A lysine lies beside a greasy patch of methionine and leucine on the helical face of this target, a MADF domain-containing protein from Rhipicephalinae ticks. The sequence shown may be just one domain of it.

Target: MDVEAFLEEVRLYPFLYDKTLPNYKDKEEKMNRWDLIGVLFGLTGMQAMLKFKNVRDRWMKIVSGVESSTRSGAPGNAGKIKWPLFAIIDNILRRTPHYAEK

Starting design, a 94-residue minibinder: MSKRDREYAFMEALDFIDDGADGRFDVGNVSDDEIRDRLQDAVDYLSDDDLQSIRDYALDLYENAVDSGNYAAASFLRRFLDIFDELIEEKRRQ

Backbone model:
Amino acid sequence: MDVEAFLEEVRLYPFLYDKTLPNYKDKEEKMNRWDLIGVLFGLTGMQAMLKFKNVRDRWMKIVSGVESSTRSGAPGNAGKIKWPLFAIIDNILRRTPHYAEK
Amino acid sequence: MSKRDREYAFMEALDFIDDGADGRFDVGNVSDDEIRDRLQDAVDYLSDDDLQSIRDYALDLYENAVDSGNYAAASFLRRFLDIFDELIEEKRRQ
Repeated sequence: MDVEAFLEEVRLYPFLYDKTLPNYKDKEEKMNRWDLIGVLFGLTGMQAMLKFKNVRDRWMKIVSGVESSTRSGAPGNAGKIKWPLFAIIDNILRRTPHYAEK
Repeated sequence: MSKRDREYAFMEALDFIDDGADGRFDVGNVSDDEIRDRLQDAVDYLSDDDLQSIRDYALDLYENAVDSGNYAAASFLRRFLDIFDELIEEKRRQ
């Protein structure tokens, strides 16, 4: 599947991951949206949700330095940013209030 | 038990893990009893594979929290994992 296109689709619905939005607590609306996204990419809604959370988790490991023993540098360290999805997920999560403050 | 009930149980468990790992419970009243109550539906309704996915997710976040020095998140995730395993053990004895 095209994971880049998947992340761009999730970006359209920030209430799936932005906890400051009122719809974040609406389990029916979130599950319905995950189902619809899943259909576009050949996933169930549960699979789509877990896929996004795993991408976010990897992003968190890279940002914190847990995934790599290489000394953390500024984003200009090209060898550290080989993961092709990093730019997309970093852009999504930096715009999210919780992660932007970190 | 409906397919939608399983989906809600799965989503609510993962979101609960995220909320704890993000430190949003620093002002909340998340007790061991609340953790147990939130996990009961997942343990009752979900397949072993889905339950393993939830556990693997929580464990990854726990290890990241410990390694990054986020001890509040690590504390919640340790409690979550302990209670999760306790509930699985109880189910197997029934």

Every structure here comes from a model, and every effect on binding is computed from those structures, not measured.

The binder's first helix lays E7, Y8, F10, M11 and L14 against the target, whose patch includes M31, M46 and M49 next to that lysine, K53. Its third helix adds contacts near target D57 and K61. Edits always refer to the binder, and each step starts from the best design so far.

Does L14N + D22L weaken or strengthen the association? It is predicted to weaken it greatly. Binder N14 still meets target K53, but puts a polar amide where leucine offered hydrocarbon. In the same helix, L22 trades a salt bridge with target K19 for packing on M60 and Y99. Either change could be costly.

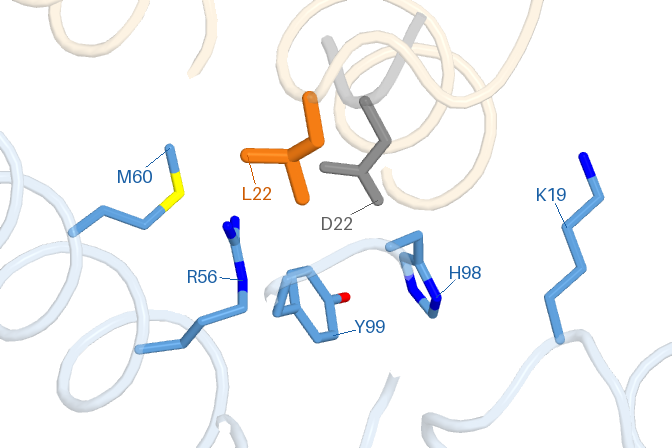
D22L near target K19, M60 and Y99, with the old side chain gray, the new one orange and target residues blue. Only one of the repeated predictions is pictured each time, with dashes for its possible hydrogen bonds; a bond that most other predictions lack is treated as absent in the text.

Would D60S + L61V make the binder better? Probably, yes, by the prediction, and both edits are kept. In the third helix, binder D60 pairs with target K61 but sits close to another acid, target D57. Serine gives up the salt bridge and hydrogen-bonds to D57, plausibly relieving repulsion. Binder position 61 only grazes D57 before and after, though its share cannot be separated.

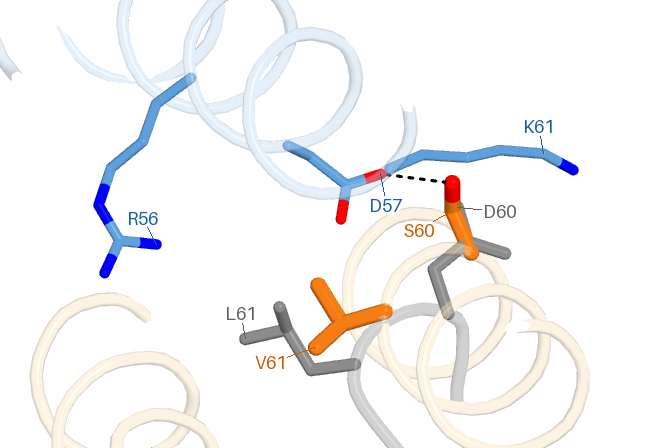
D60S + L61V with target R56, D57 and K61.

How does R4K + S68A affect the bound state? The modelled state is essentially unaltered, so neither edit is kept. Near the start of the first helix, lysine preserves arginine's hydrogen bond to target N32 and salt bridge to D35, losing only its packing on M31. Binder position 68 remains at the fringe.

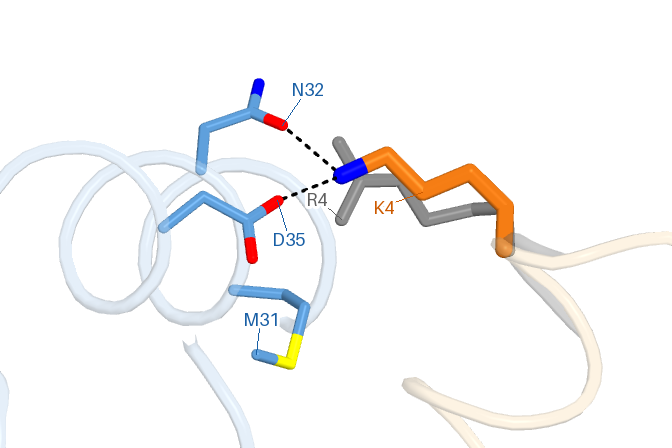
R4K with target M31, N32 and D35.

Is E7Q + D18K a stronger or weaker binder than the best design so far? Much weaker, as predicted. Binder Q7 stays on target M31 and M46 and replaces a repulsion from D35 with a hydrogen bond. Binder K18 finds target D57 but abandons salt bridges to K53 and R56. Reversing the charge beside those basic residues is the likelier problem.

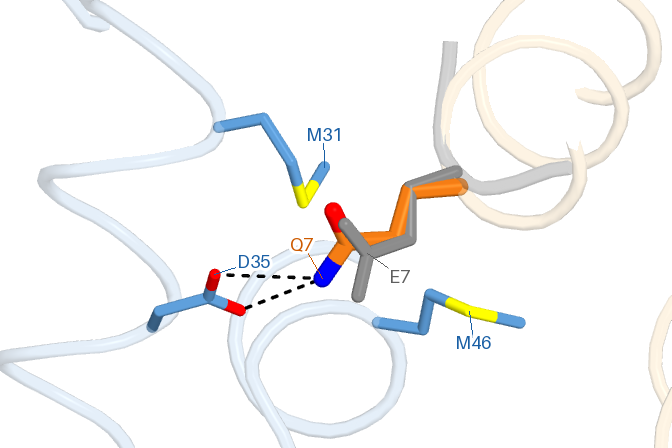
E7Q with target M31, D35 and M46.

What is the expected effect of M11W + D15Y? It is expected to diminish binding sharply, and the model can no longer place the binder reliably. Before the edits, binder M11 nestles among target K27, K30 and M49, while D15, a turn along, pairs with K30 and K53. Two large rings may not fit here, and a negative charge disappears too.

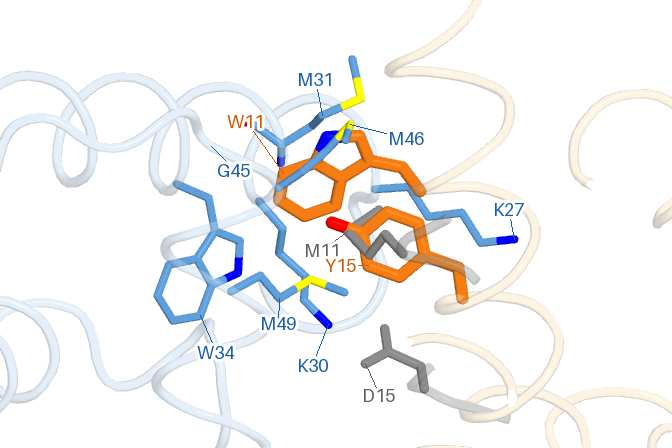
M11W + D15Y with target K27, K30, M31 and M49.

Is M11I + D18P a good idea or a bad one? A bad one, with a steep drop in predicted binding. Binder I11 retains target M49 but no longer reaches K27 or K30. Proline at 18 forfeits the bridges to target K53 and R56 and may distort the first helix. Binder D22, which has been pairing with R56 in the best design so far, loses that link as well.

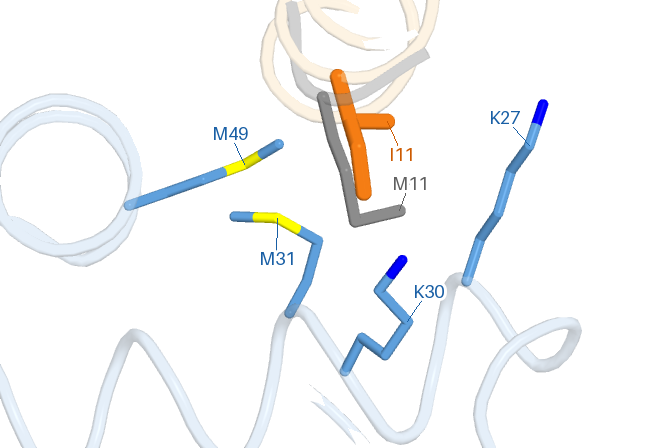
M11I with target K27, K30 and M49.

Does E7Q + V61D weaken or strengthen the association? Neither, in the model, and the edits are dropped. Binder Q7 again hydrogen-bonds to target D35, while binder D61 brings a like charge near target D57. These effects could cancel, but the tolerance of E7Q here points to D18K as the main cause of the earlier loss.

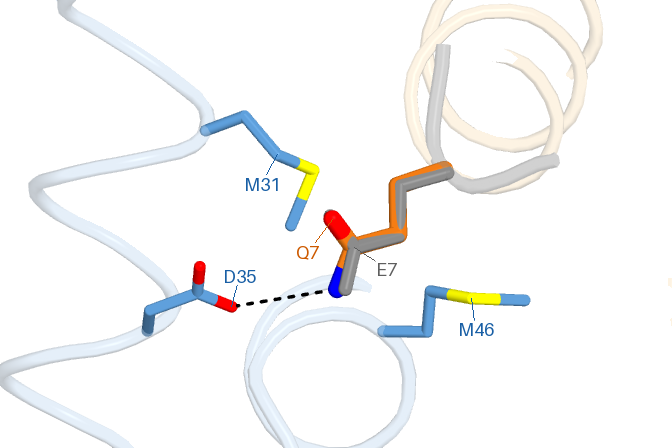
E7Q beside target M31, D35 and M46.

Would E12L + S68A make the binder better? Probably not; predicted binding looks unchanged. Leucine at binder position 12 gives up a salt bridge with target K27, suggesting that this pair is dispensable. In the third helix, A68 merely brushes target S64 and V66.

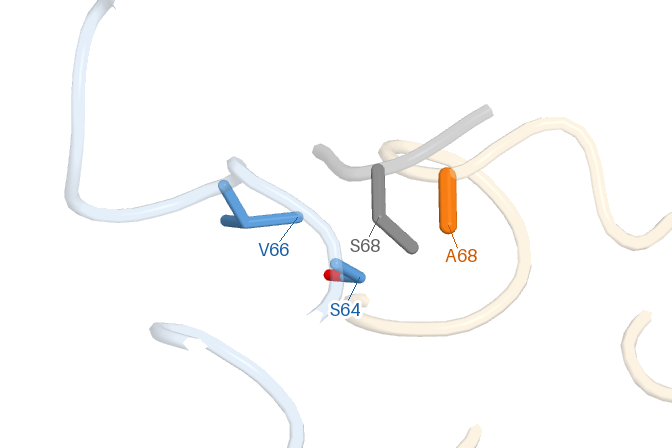
S68A with target S64 and V66.

What does F10V + L46K do to the bound state? The computed state is heavily destabilised. Binder F10 spans target M46 and L50, whereas the smaller valine reaches only M46. In a binder loop, K46 loses leucine's faint touch on target M46. Poorer coverage of the greasy patch and a charge replacing hydrocarbon are both plausible causes.

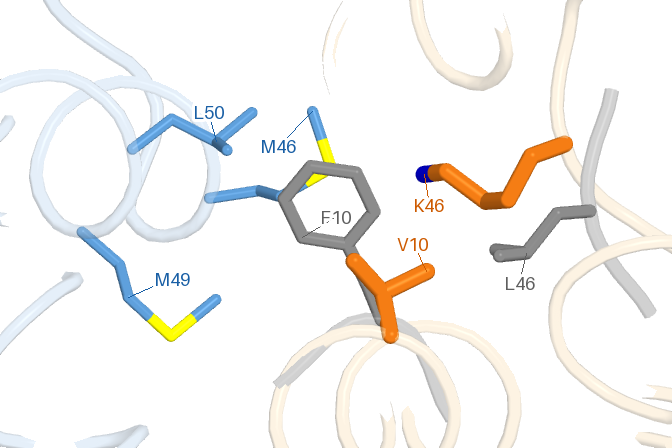
F10V + L46K with target M46, M49 and L50.

Does R4Y + D22S bind more strongly or more weakly? Far more weakly, the model predicts. Binder Y4 rests on target M31 but loses the polar links to N32 and D35. Binder S22 gives up aspartate's salt bridge to target R56 and hydrogen bond to H98. The first helix thus loses charged anchors at both ends.

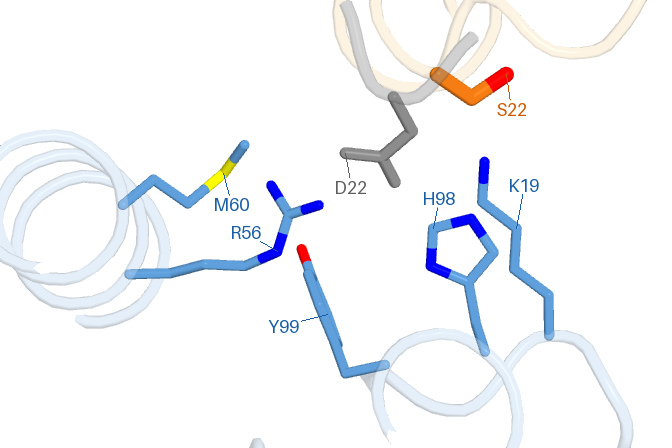
D22S with target K19, R56 and H98.

In brief, what should E7W + S60K do to binding? It is expected to have no real effect, and the best design so far stands. Binder W7 spreads across target M31, W34, G45, M46 and M49, but binder R4 loses its contacts as K3 takes over target D35. Binder K60 hydrogen-bonds to target N54 in place of D57. Gains and losses may balance.

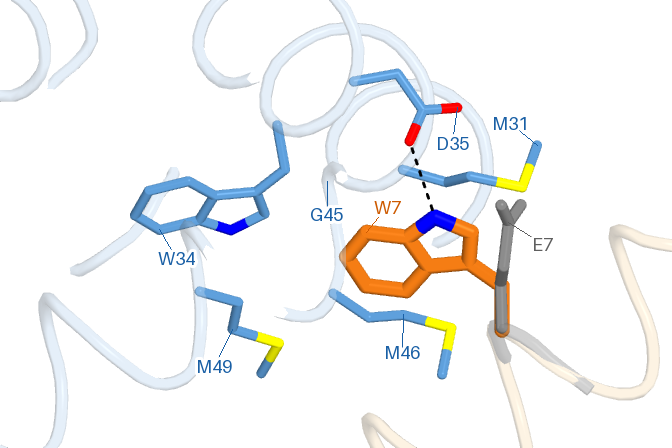
E7W with target M31, W34, G45, M46 and M49.

Good idea or bad: F10Y + D19E? Neither, really, since predicted binding holds steady. Binder E19 exchanges a salt bridge with target K19 for contact with Y24. Binder Y10 stays on target M46 and, like valine, loses L50. That lost contact alone therefore seems insufficient to explain the F10V + L46K result; ring size or the loop edit may matter more.

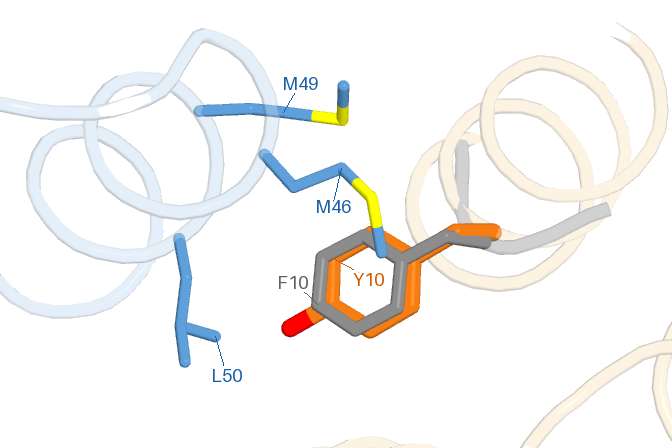
F10Y with target M46, M49 and L50.

Does L14K + R24H weaken or strengthen the association? The prediction is a severe weakening, with no dependable bound arrangement. Binder L14 ordinarily sits against target M49, L50 and K53, so lysine would bring a positive charge into greasy surroundings beside another lysine. That seems the likelier cause, as the binder's loop residue R24 has no lasting contact to lose.

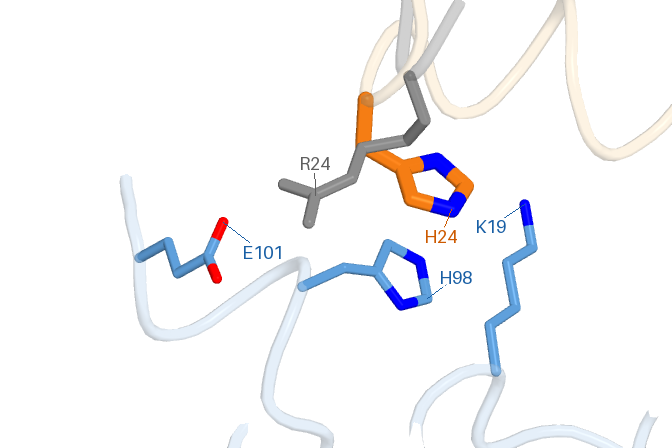
R24H near target K19, H98 and E101, with the variant laid onto the earlier design's pose.

Would Y57W + N64R improve the binder? Probably not; it looks far worse in the model. Binder Y57 lies on target L50 and K53, while tryptophan leaves L50 for D57. Further along the third helix, R64 pairs with target D57 and moves from K61 to M60. Binder L14 also loses target M49, and D22 loses R56, so the added bulk may unsettle the first helix.

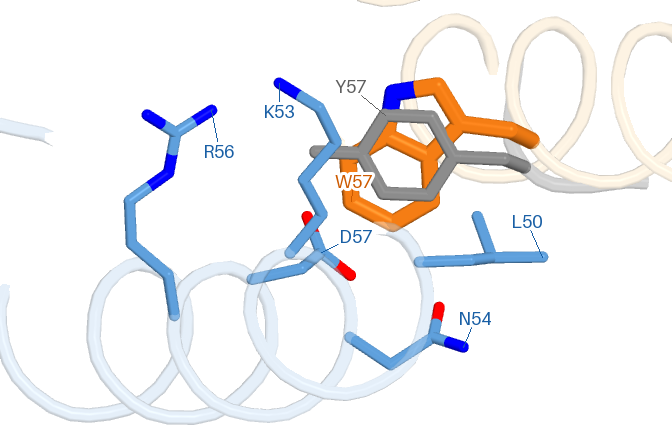
Y57W with target L50, K53 and D57.

How would you characterise the impact of D15W + D19T? The bound state is predicted to be destabilised. Binder W15 hardly reaches target Y24 and surrenders salt bridges to K30 and K53, while T19 loses the one to K19. Removing two acids from a helix facing so many lysines probably accounts for it.

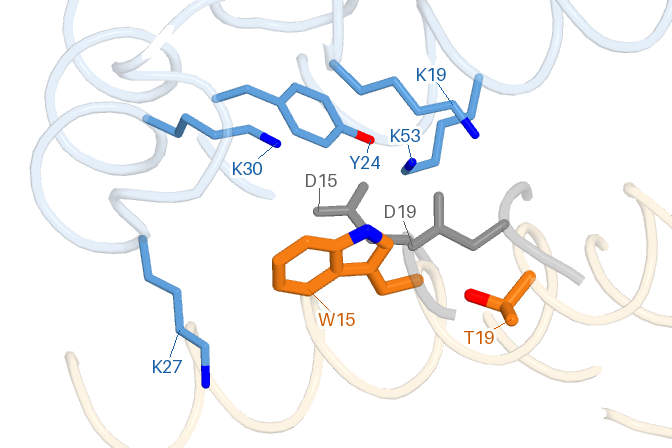
D15W + D19T with target K19, Y24, K30 and K53.

Is M1P + D22E stronger or weaker than the best design so far? Stronger, by prediction, and both edits carry forward. The longer acid at binder position 22 switches from target R56 to K19, stays against H98 and adds packing and a hydrogen bond with Y99. Its reach is the likely benefit, since binder position 1 makes no stable contact, though the edits are not tested apart.

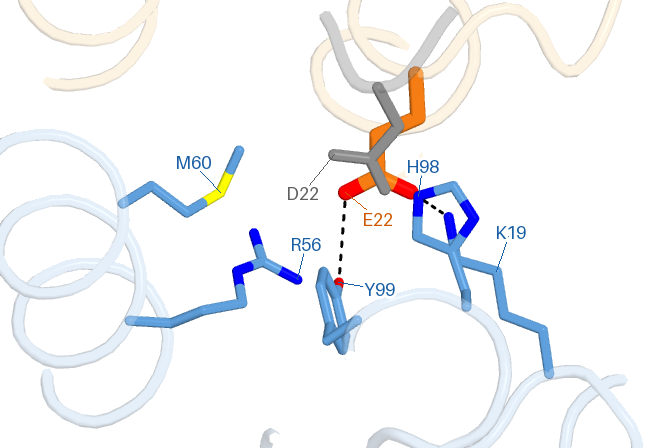
D22E with target K19, R56, H98 and Y99.

What effect is expected from Y8L + E12D? It is expected to enhance binding, and the pair joins the best design so far. Binder L8 keeps target K27 and M31 but releases E28, which now forms a salt bridge with binder R4. Binder D12 retains the bridge to target K27 and packs against it too. Smaller side chains may allow a closer fit, despite a few contacts lost elsewhere.

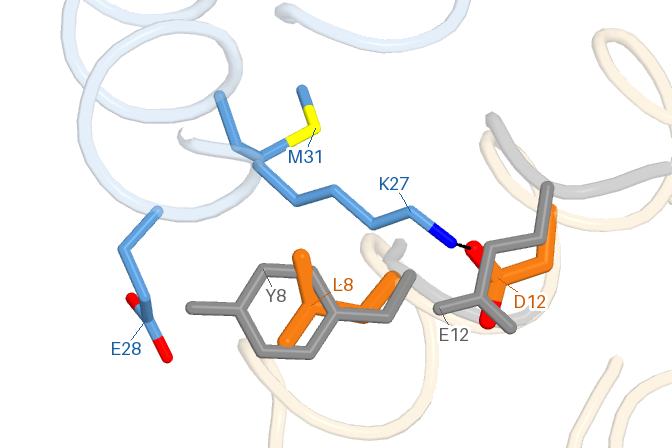
Y8L + E12D with target K27, E28 and M31.

Is E7K + Y57L good or bad for binding? Bad, as predicted affinity falls a long way. Binder K7 pairs with target D35, but binder R4 loses both D35 and N32, perhaps through competition. Binder L57 still covers target L50 and K53, yet lacks tyrosine's hydrogen bonds to R56 and D57.

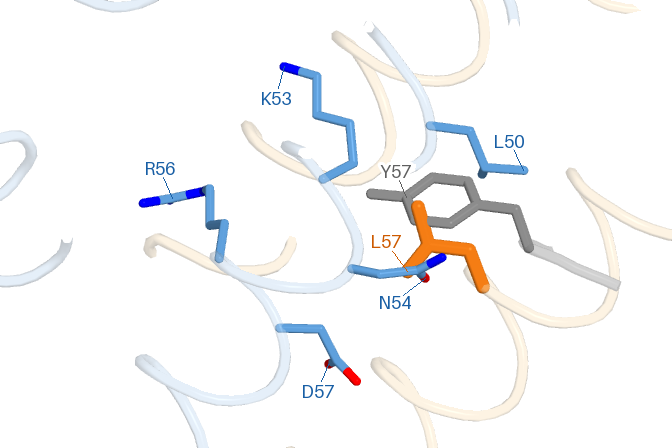
Y57L with target L50, K53, R56 and D57.

Does D67G + A72E weaken or strengthen the association? It is predicted to do neither, and the edits are left out. Binder position 67 only skims target V66, and position 72, in the fourth helix, has no steady partner. Binder Y57 loses its hydrogen bonds here while other contacts form, so those bonds alone may not explain the previous step.

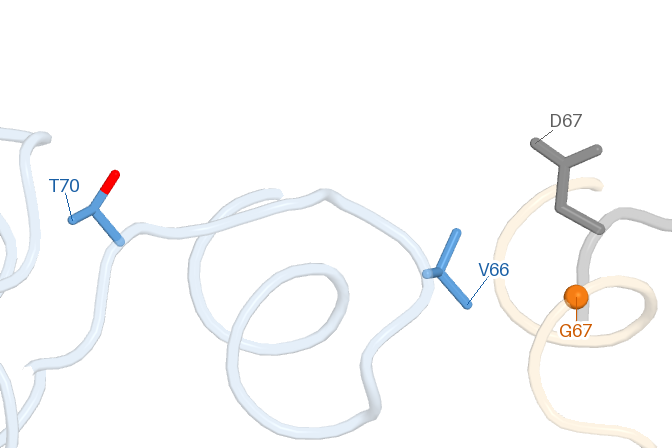
D67G with target V66 and T70.

The best design overall carries M1P + Y8L + E12D + D22E + D60S + L61V. Its predicted binding is far better than the starting design's, and its interface is modelled with confidence.

Final design: PSKRDRELAFMDALDFIDDGAEGRFDVGNVSDDEIRDRLQDAVDYLSDDDLQSIRDYALSVYENAVDSGNYAAASFLRRFLDIFDELIEEKRRQ

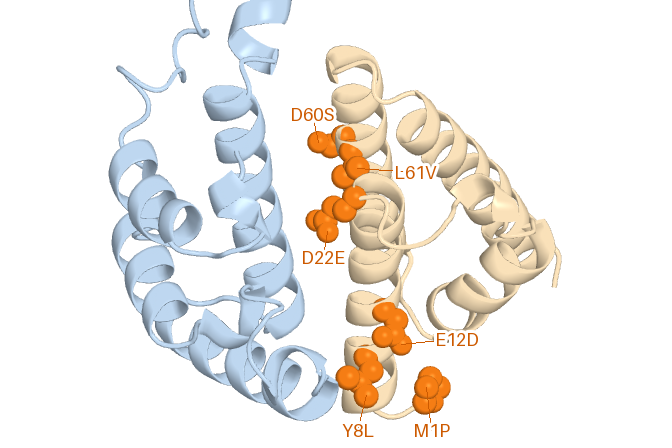
The final complex, with the target pale blue, the binder pale orange and side chains that differ from the start as orange spheres.

The predictions favor a helix with a hydrophobic stripe bordered by charges, although paired edits leave each position's role an inference. The binder's stripe uses leucine at 8, an aromatic ring at 10, flexible methionine at 11 and leucine at 14 to cover target M31, M46, M49, L50 and neighbouring lysine stems. Acids at binder positions 15, 18 and 22 meet target K53, R56 and K19, with glutamate favored at 22. Binder position 4 suits a basic residue facing target D35. In the binder's third helix, the favored choices are tyrosine at 57 and a small, neutral hydrogen-bonding residue at 60, near target D57.

Binder positions 7, 12, 67 and 68 appear more forgiving. The modelled losses argue against polar or charged residues at 14, bulky or branched replacements at 11, swapping out tyrosine at 57, and stripping or reversing the acids that face the target's lysines and arginine.